An arginine projects from a β-strand in the middle of the binding site on FapR, a transcription factor from Bacillota. To one side of it lies a helical surface with exposed hydrophobic side chains, and to the other a sheet rich in lysine and arginine.

The target sequence is: MVRQLSKAQRQARLVELLQENPFTTDEELAKYFNVSIQTIRLDRMEMAIPELRQRLKQVAEQTFAKVRSISGGELVGELLELELGQHATSVMEVTSDMVAEKSKVCRGDYIFSQANTLAVALIDADVVLTGSARIRYRRPVYLNEKIVARAVLARKKTNKYLVKVVSKVGAEEVFVAKFVVVAR

The starting design, a 63-residue minibinder, is: RTLEVYYYWSEGFNAYLAFMLDEETNDFFFAPAPDKTVEELEEFAEMLFEEEPDLEIVMEPFN

This is the structural model for those sequences.
């Protein structure tokens, strides 16, 4: 017996998928639900979900607000090793308050914040700000997994520092980032 | 290949913001421009993408 999603079920699942990954394109959603791209666009309009570029803008704004809200050089996770100006390592265990209830997938903002605060902590300066980031989520991270982030200073140019961060669960890369952080 | 980085003035942050998703790699890029210039945004992008000379970054205003 083949069961297909109703319109209401598809729209509810669409909202969940976009909460888990706001970068998901209409083409990817159409493939996932086996419907036309026009059907996905109509679903988004009915659910008041903006198009991809508007969602990207919202993610950028939310990410920058998070970066600005972190104060006092607080670290997300637990510092395991720090050699100022060279490299650092931290660990974060994924707990129930960090995951989406149904999927048990860790919210991306926790993964980002672990990496970003580690990159900032690496720099030997009184005031360090995250100026830009280039990030990629490799796979979902689930409840009870431990994320080990390792940051390495790759380049210094005047007061700008390029920091590379690789986050792993066991041997598996789950998140990679480059940060340009600015010492002021 | 050419990646379009969108930028706009954010009233809430009192700064230009830039963003881009590379759909081939799923890399997400974002940056503020506290000095209010497109050149600062380009400098951040150049530094983040310097190891990939085959990528061309083009700055586009967001409508």
């Amino acid at each position: 017996m083949v069961r297909q999603l109703s319109k209401a079920q598809r729209q509810a699942r669409l909202v969940e998928l976009l909460q888990e990954n706001p970068f998901t394109t209409d083409e990817e959603l159409a493939k996932y639900f086996n419907v036309s791209i026009q059907t996905i666009r109509l679903d988004r309009m009915e659910m008041a979900i903006p198009e991809l570029r508007q969602r990207l803008k919202q993610v950028a704004e939310q990410t920058f607000a998070k970066v600005r809200s972190i104060s006092g050089g607080e670290l997300v996770g637990e510092l395991l090793e720090l050699e100022l100006g060279q490299h650092a390592t931290s660990v974060m265990e994924v707990t129930s308050d960090m995951v989406a209830e149904k999927s048990k997938v860790c919210r991306g903002d926790y993964i980002f914040s672990q990496a970003n605060t580690l990159a900032v902590a690496l720099i030997d300066a009184d005031v360090v700000l995250t100026g830009s980031a280039r990030i990629r989520y490799r796979r979902p991270v689930y409840l009870n997994e431990k994320i080990v982030a390792r940051a390495v200073l790759a380049r210094k140019k005047t007061n700008k520092y390029l920091v590379k961060v690789v986050s792993k669960v066991g041997a598996e890369e789950v998140f990679v980032a480059k940060f340009v952080v600015v010492a002021r | 290949r050419t990646l379009e980085v969108y930028y706009y003035w954010s009233e809430g942050f009192n700064a230009y913001l830039a963003f881009m998703l590379d759909e081939e790699t799923n890399d997400f890029f974002f940056a503020p421009a506290p000095d209010k210039t497109v050149e600062e945004l380009e400098e951040f992008a150049e530094m983040l993408f310097e190891e990939e000379p085959d990528l061309e970054i083009v700055m586009e205003p967001f409508n």

Nothing here was measured experimentally; the structures and the effects on binding are all computational predictions.

The arginine is target R134. The binder's third strand runs alongside it, with binder F28 and F30 making backbone hydrogen bonds to target I135 and A133. The binder's sheet covers the target's helical surface from L52 to R68, while its helix lays F44, M47 and L48 against the target's sheet. Each variant is compared with the baseline, the best design up to that point, which at first is the starting sequence.

The first design carries E50F, in the loop after the binder's helix, and the predicted effect is strongly negative. The glutamate lies against target R155 and forms a salt bridge with it. With phenylalanine, the model cannot place the binder reliably, so there are no new contacts to inspect. Loss of the charge pair is a plausible cause.

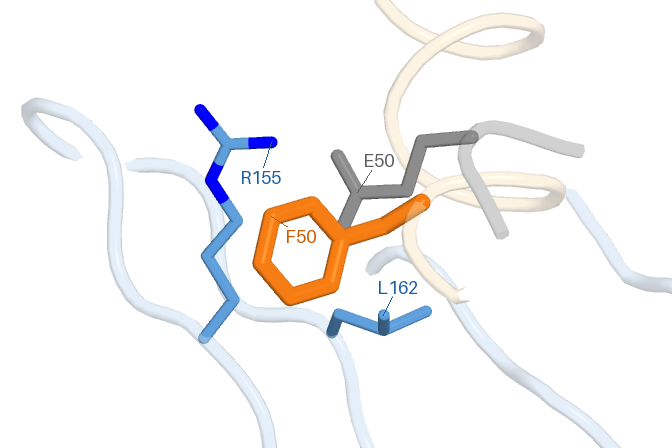
E50F beside target R155 and L162, with the old side chain in gray, the new one in orange and target residues in blue. Throughout, dashed lines are the polar contacts of just the one model drawn; only those that persist from model to model count as bonds in the text.

With L48W, in the helix, the design is much less likely to bind, by the model. The leucine sits between target strand segments S132 to R134 and K178 to V180. No dependable complex emerges for tryptophan, whose double ring may be too large for that space.

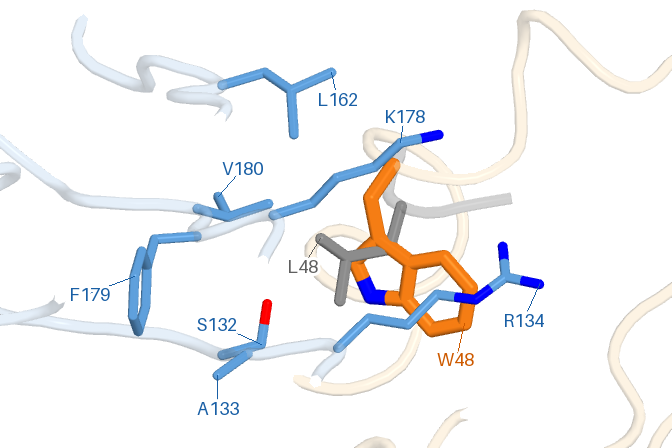
L48W among target S132, R134, K178 and V180.

L48Q, at the same position, is expected to give a much stronger binder. Glutamine keeps the leucine's backbone hydrogen bond to target R134 and its packing against K178 and V180, and adds hydrogen bonds to S132 and the backbone of K178. The site appears to hold polar groups that an amide can satisfy and a hydrocarbon cannot. Elsewhere, binder D35 gains a salt bridge to target R184, and binder E51 loses one to K178. This design becomes the baseline.

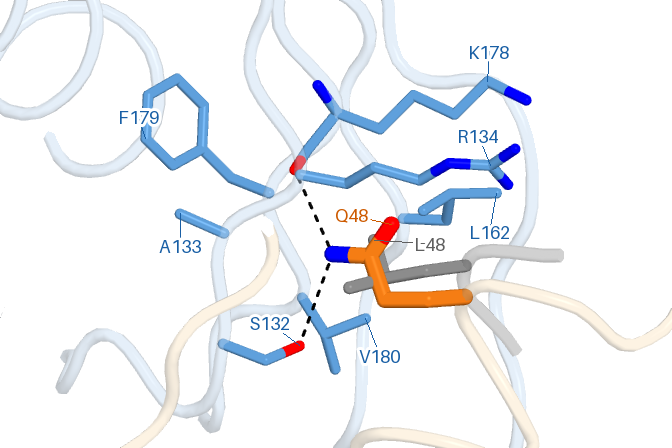
L48Q with target S132, R134, K178 and V180 around it.

Adding E50S is expected to hurt. In the new baseline, the glutamate pairs with target R155 and K157, whereas serine only grazes R155 and L162. Binder E51 regains its salt bridge to target K178, but apparently does not make up the difference. As with phenylalanine, the result suggests that this basic patch prefers an acidic partner, and E50 stays.

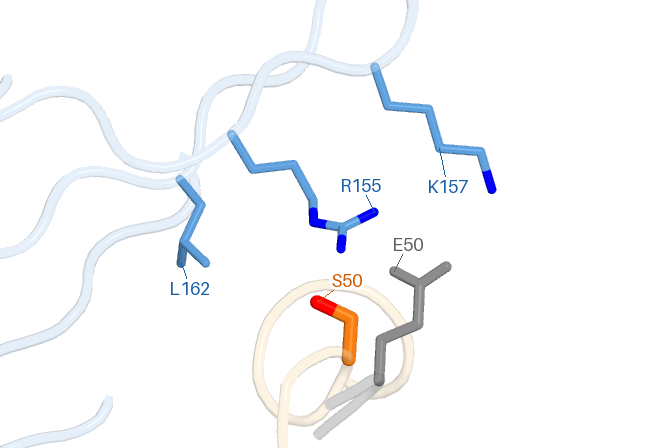
E50S near target R155, K157 and L162.

The next design combines N26G+F30M+F62D, and the modelled interface improves. Binder position 26 makes only glancing contact before and after. Methionine at 30 preserves the strand pairing and most of the ring's packing, against target A60, T63, F64, F112 and I135. Near the binder's C-terminus, F62 rests against target R53 and K57, and aspartate turns those contacts into salt bridges. That charge match is an attractive explanation, though no single mutation can be credited. All three enter the baseline.

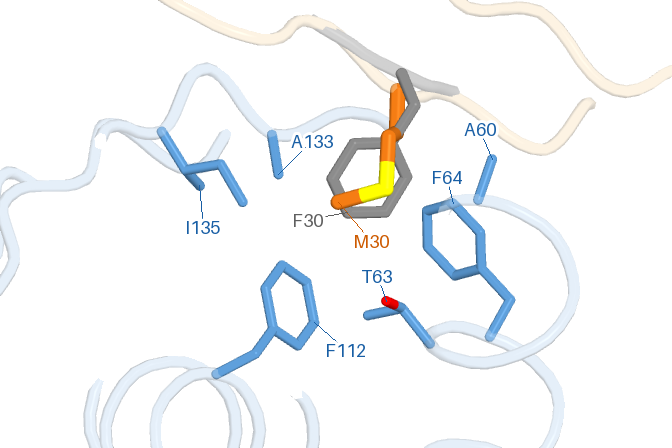
F30M among target A60, T63, F64, F112 and I135.

For Y8W+F44Y+E50I, the predicted effect is negative. Tryptophan at 8 reproduces the tyrosine's contacts with target K57 and E61. Tyrosine at 44 keeps the packing of phenylalanine, although a backbone hydrogen bond to target S132 disappears. Isoleucine at 50 still touches target R155 but cannot form salt bridges with it or with K157. This last loss agrees with the earlier results at 50, but the effects are not separated here, and the set is dropped.

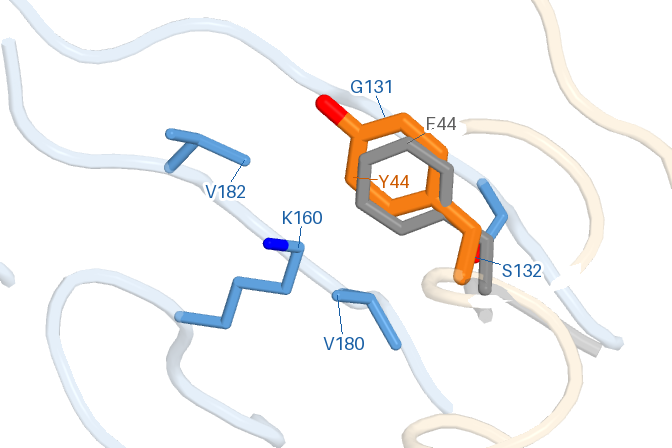
F44Y against target G131, S132, K160, V180 and V182.

M30Q, in the third strand, makes the design less likely to bind, by the model. The backbone still pairs with target A133, but of the methionine's broad packing only the contact with F64 survives. The two side chains are similar in length, so polarity is the probable problem: the amide that suits position 48 finds mostly hydrophobic neighbours here. Methionine is retained.

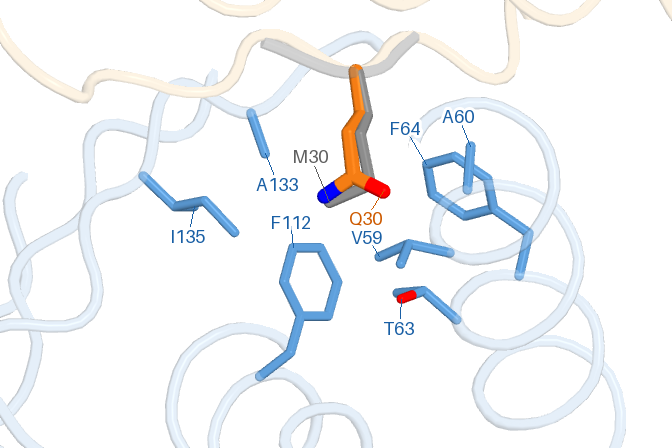
M30Q with target A60, F64, F112, A133 and I135.

With F44R, the modelled interface deteriorates sharply. The phenylalanine extends from the binder's helix over target G131, S132, K160, V180 and V182. Arginine finds a hydrogen bond to the backbone of G131 but loses contact with K160 and V182, and salt bridges from binder E40 to target R184 and binder E50 to target K157 also go. A flat ring probably covers this patch better, and a positive charge near K160 may be repelled. The baseline is unchanged.

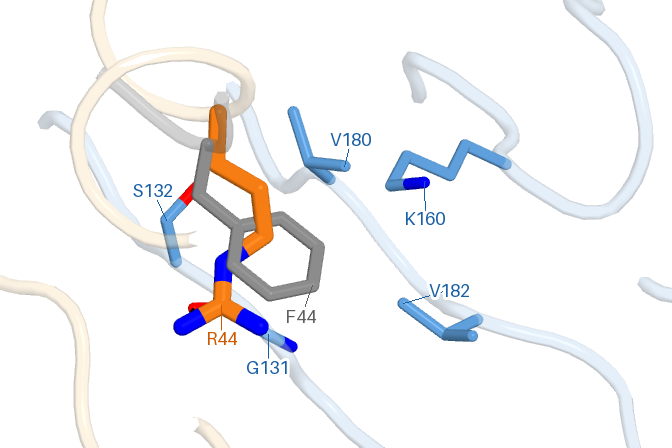
F44R beside target G131, S132, K160 and V180.

P32K, at the end of the third strand, is expected to help. Both residues touch target F64, but lysine also makes a backbone hydrogen bond with target G131, and binder P34 comes to rest on target L129. Proline has no amide hydrogen and restricts the backbone, so the benefit plausibly comes from longer strand pairing more than from the new charge. Although some salt bridges are lost, including that of binder E50 with target K157, this design becomes the baseline.

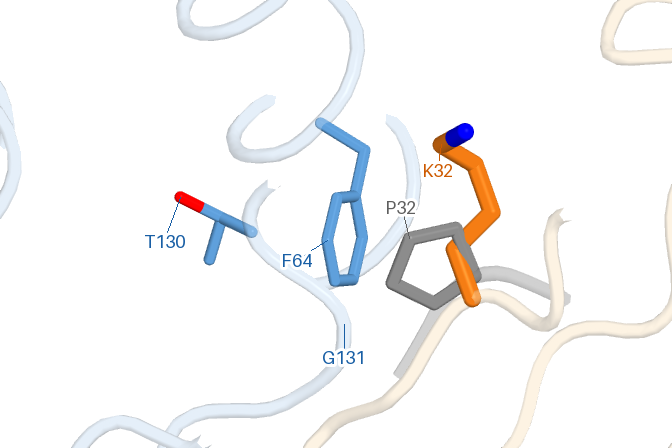
P32K next to target F64, T130 and G131.

The design with F19R is expected to be a far weaker binder. From the second strand, the phenylalanine lies against target L56 and the flanking R53 and K57. Arginine holds no lasting contact, perhaps because it brings a positive charge to an already positive stretch of helix. The disturbance reaches the first strand, where binder Y6 loses its packing on R53, and Y8 its packing on K57 and its hydrogen bond to target E61. F19 is kept.

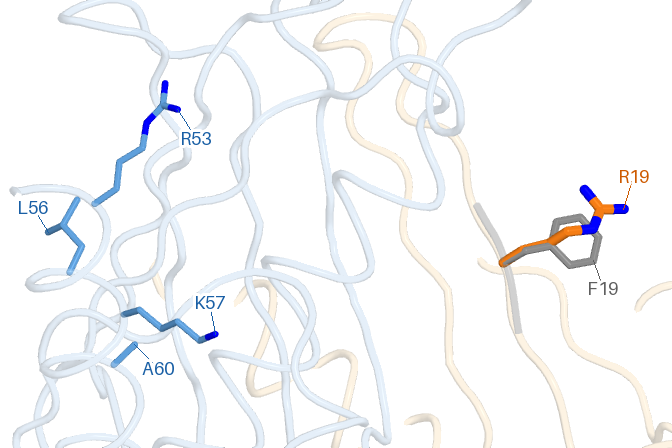
F19R facing target R53, L56, K57 and A60.

Made alone, F44Y has an essentially neutral predicted effect. The tyrosine ring covers the same target residues as phenylalanine, so the hydroxyl seems to be tolerated without adding anything. This points toward Y8W or E50I as the source of the earlier combined loss, although the baseline has changed since then. Phenylalanine remains in place.

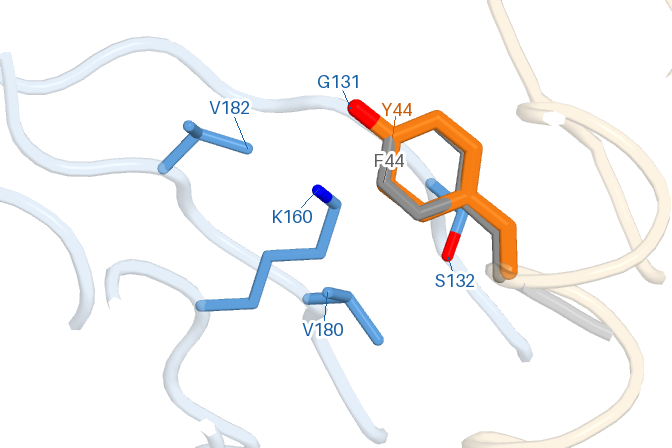
F44Y over target G131, S132, K160, V180 and V182.

Y8F leaves the design about as likely to bind as before, by the model. The ring still lies against target K57 and E61, while the hydrogen bond to E61 goes with the hydroxyl. That bond appears to be worth little, as is common where water can compete for the same groups. The mutation is not carried forward.

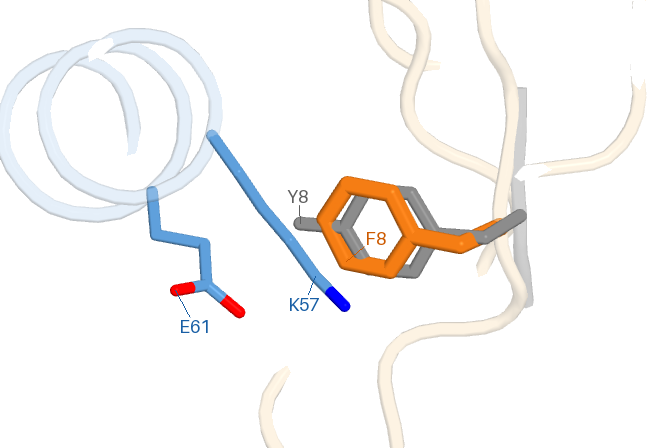
Y8F alongside target K57 and E61.

Q48F is expected to hurt badly. Phenylalanine touches more of the target than glutamine does, including A133, L162 and F179, but gives up the hydrogen bonds to S132 and the backbone of K178. Leucine, tryptophan and phenylalanine all rank below glutamine, which suggests that satisfying these polar groups matters more than adding hydrophobic contact. The baseline keeps Q48.

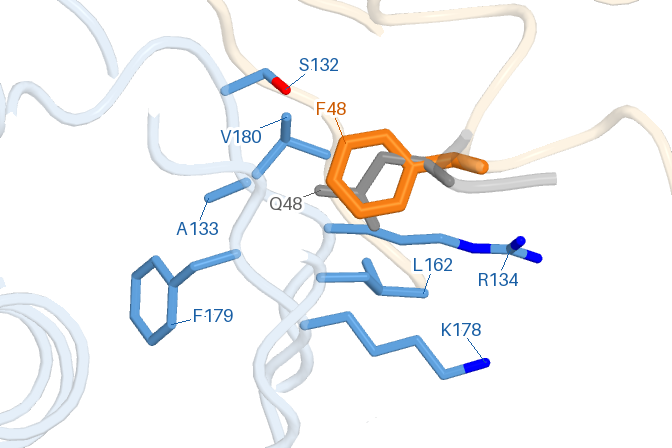
Q48F among target S132, A133, L162, K178 and F179.

Under M30P+F44E+Q48L, the modelled interface deteriorates. Proline at 30 retains a backbone hydrogen bond with target A133 but no longer reaches T63 or F112. Glutamate at 44 exchanges much of the ring's packing for a hydrogen bond to target S132 and a salt bridge with K160. Leucine at 48 removes the amide's hydrogen bonds. Any of these could contribute, and the contacts do not settle why the loss is milder than the earlier gap between leucine and glutamine. None is adopted.

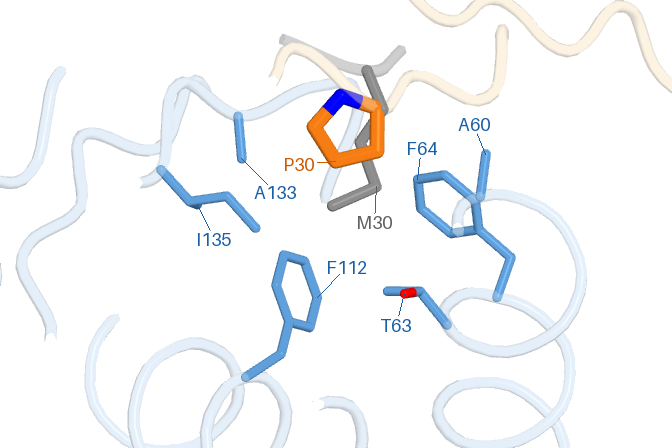
M30P with target A60, T63, F64, F112 and A133.

The predicted effect of Y8H+F28L+E40Y is strongly negative. Histidine at 8 lacks the hydrogen bond to target E61, a loss that was tolerated in Y8F. Leucine at 28 keeps the strand pairing and still touches target F23 and V59, but no longer packs against L56 or I135. Tyrosine at 40 gives up a salt bridge with target K160 and finds no stable partner. The changes at 28 and 40 are the likelier causes, though neither is tested alone, and the baseline stands.

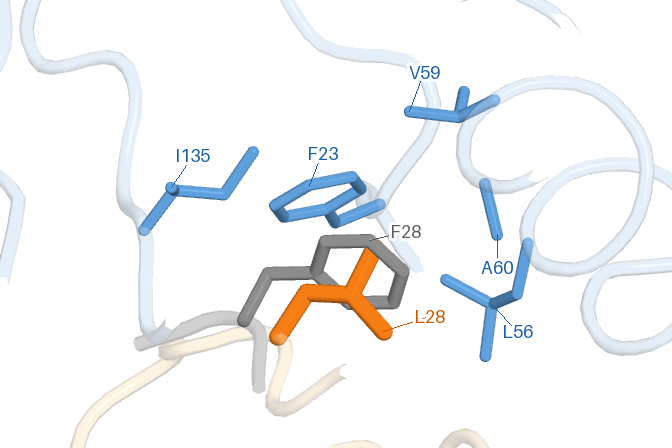
F28L among target F23, L56, V59, A60 and I135.

E23A, in a binder loop, is expected to make little difference. The glutamate only brushes target T25 and L52, and alanine makes no persistent contact, so there seems to be little at stake in this position. The glutamate stays.

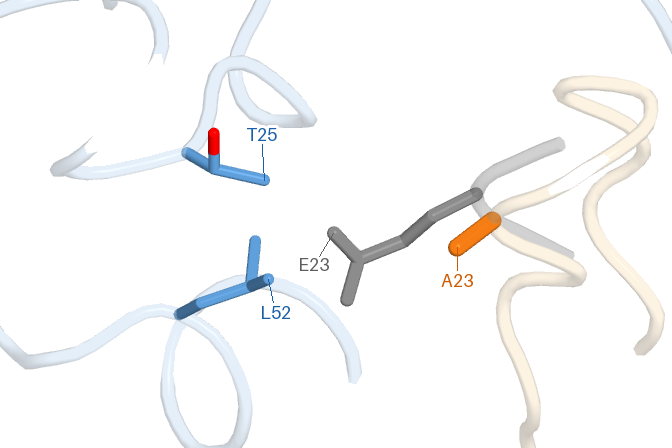
E23A near target T25 and L52.

The best design overall carries N26G+F30M+P32K+L48Q+F62D. It is expected to be a much stronger binder than the starting design, and its interface is modelled with confidence.

Its sequence is: RTLEVYYYWSEGFNAYLAFMLDEETGDFFMAKAPDKTVEELEEFAEMQFEEEPDLEIVMEPDN

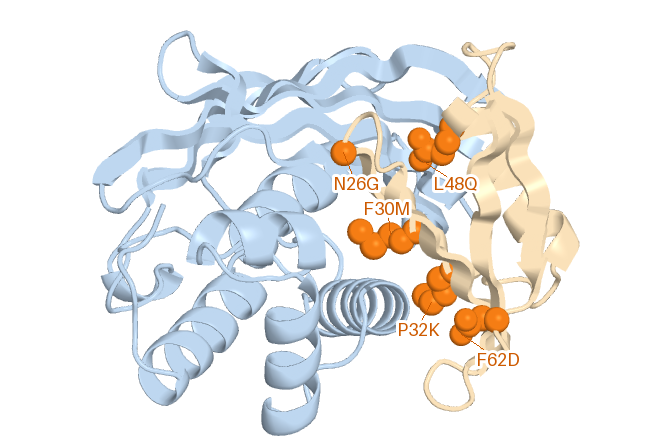
The final complex, with the target in pale blue, the binder in pale orange and the side chains that differ from the start as orange spheres.

Against FapR, the predictions favor a binder that pairs a strand with target G131, A133 and I135, through the backbone of binder positions 32, 30 and 28. They favor hydrophobic side chains toward the target's helical surface: phenylalanine at binder 19, methionine or phenylalanine at 30 and, on less direct evidence, phenylalanine at 28. On the binder's helix, position 44 suits an aromatic ring, with or without a hydroxyl, while 48 does best with a glutamine that hydrogen-bonds to target S132 and the backbone of K178.

Around this core, the predictions favor acidic residues facing the target's basic ones, most clearly binder E50 at target R155, and possibly binder D62 at target R53 and K57. The hydroxyl of binder Y8 and the carboxylate of E23 appear dispensable. The changes to avoid, by the model, are arginine at binder 19 or 44, a polar amide at 30, a bulky hydrophobic residue at 48, loss of the acid at 50, and proline where it would cut the strand pairing short.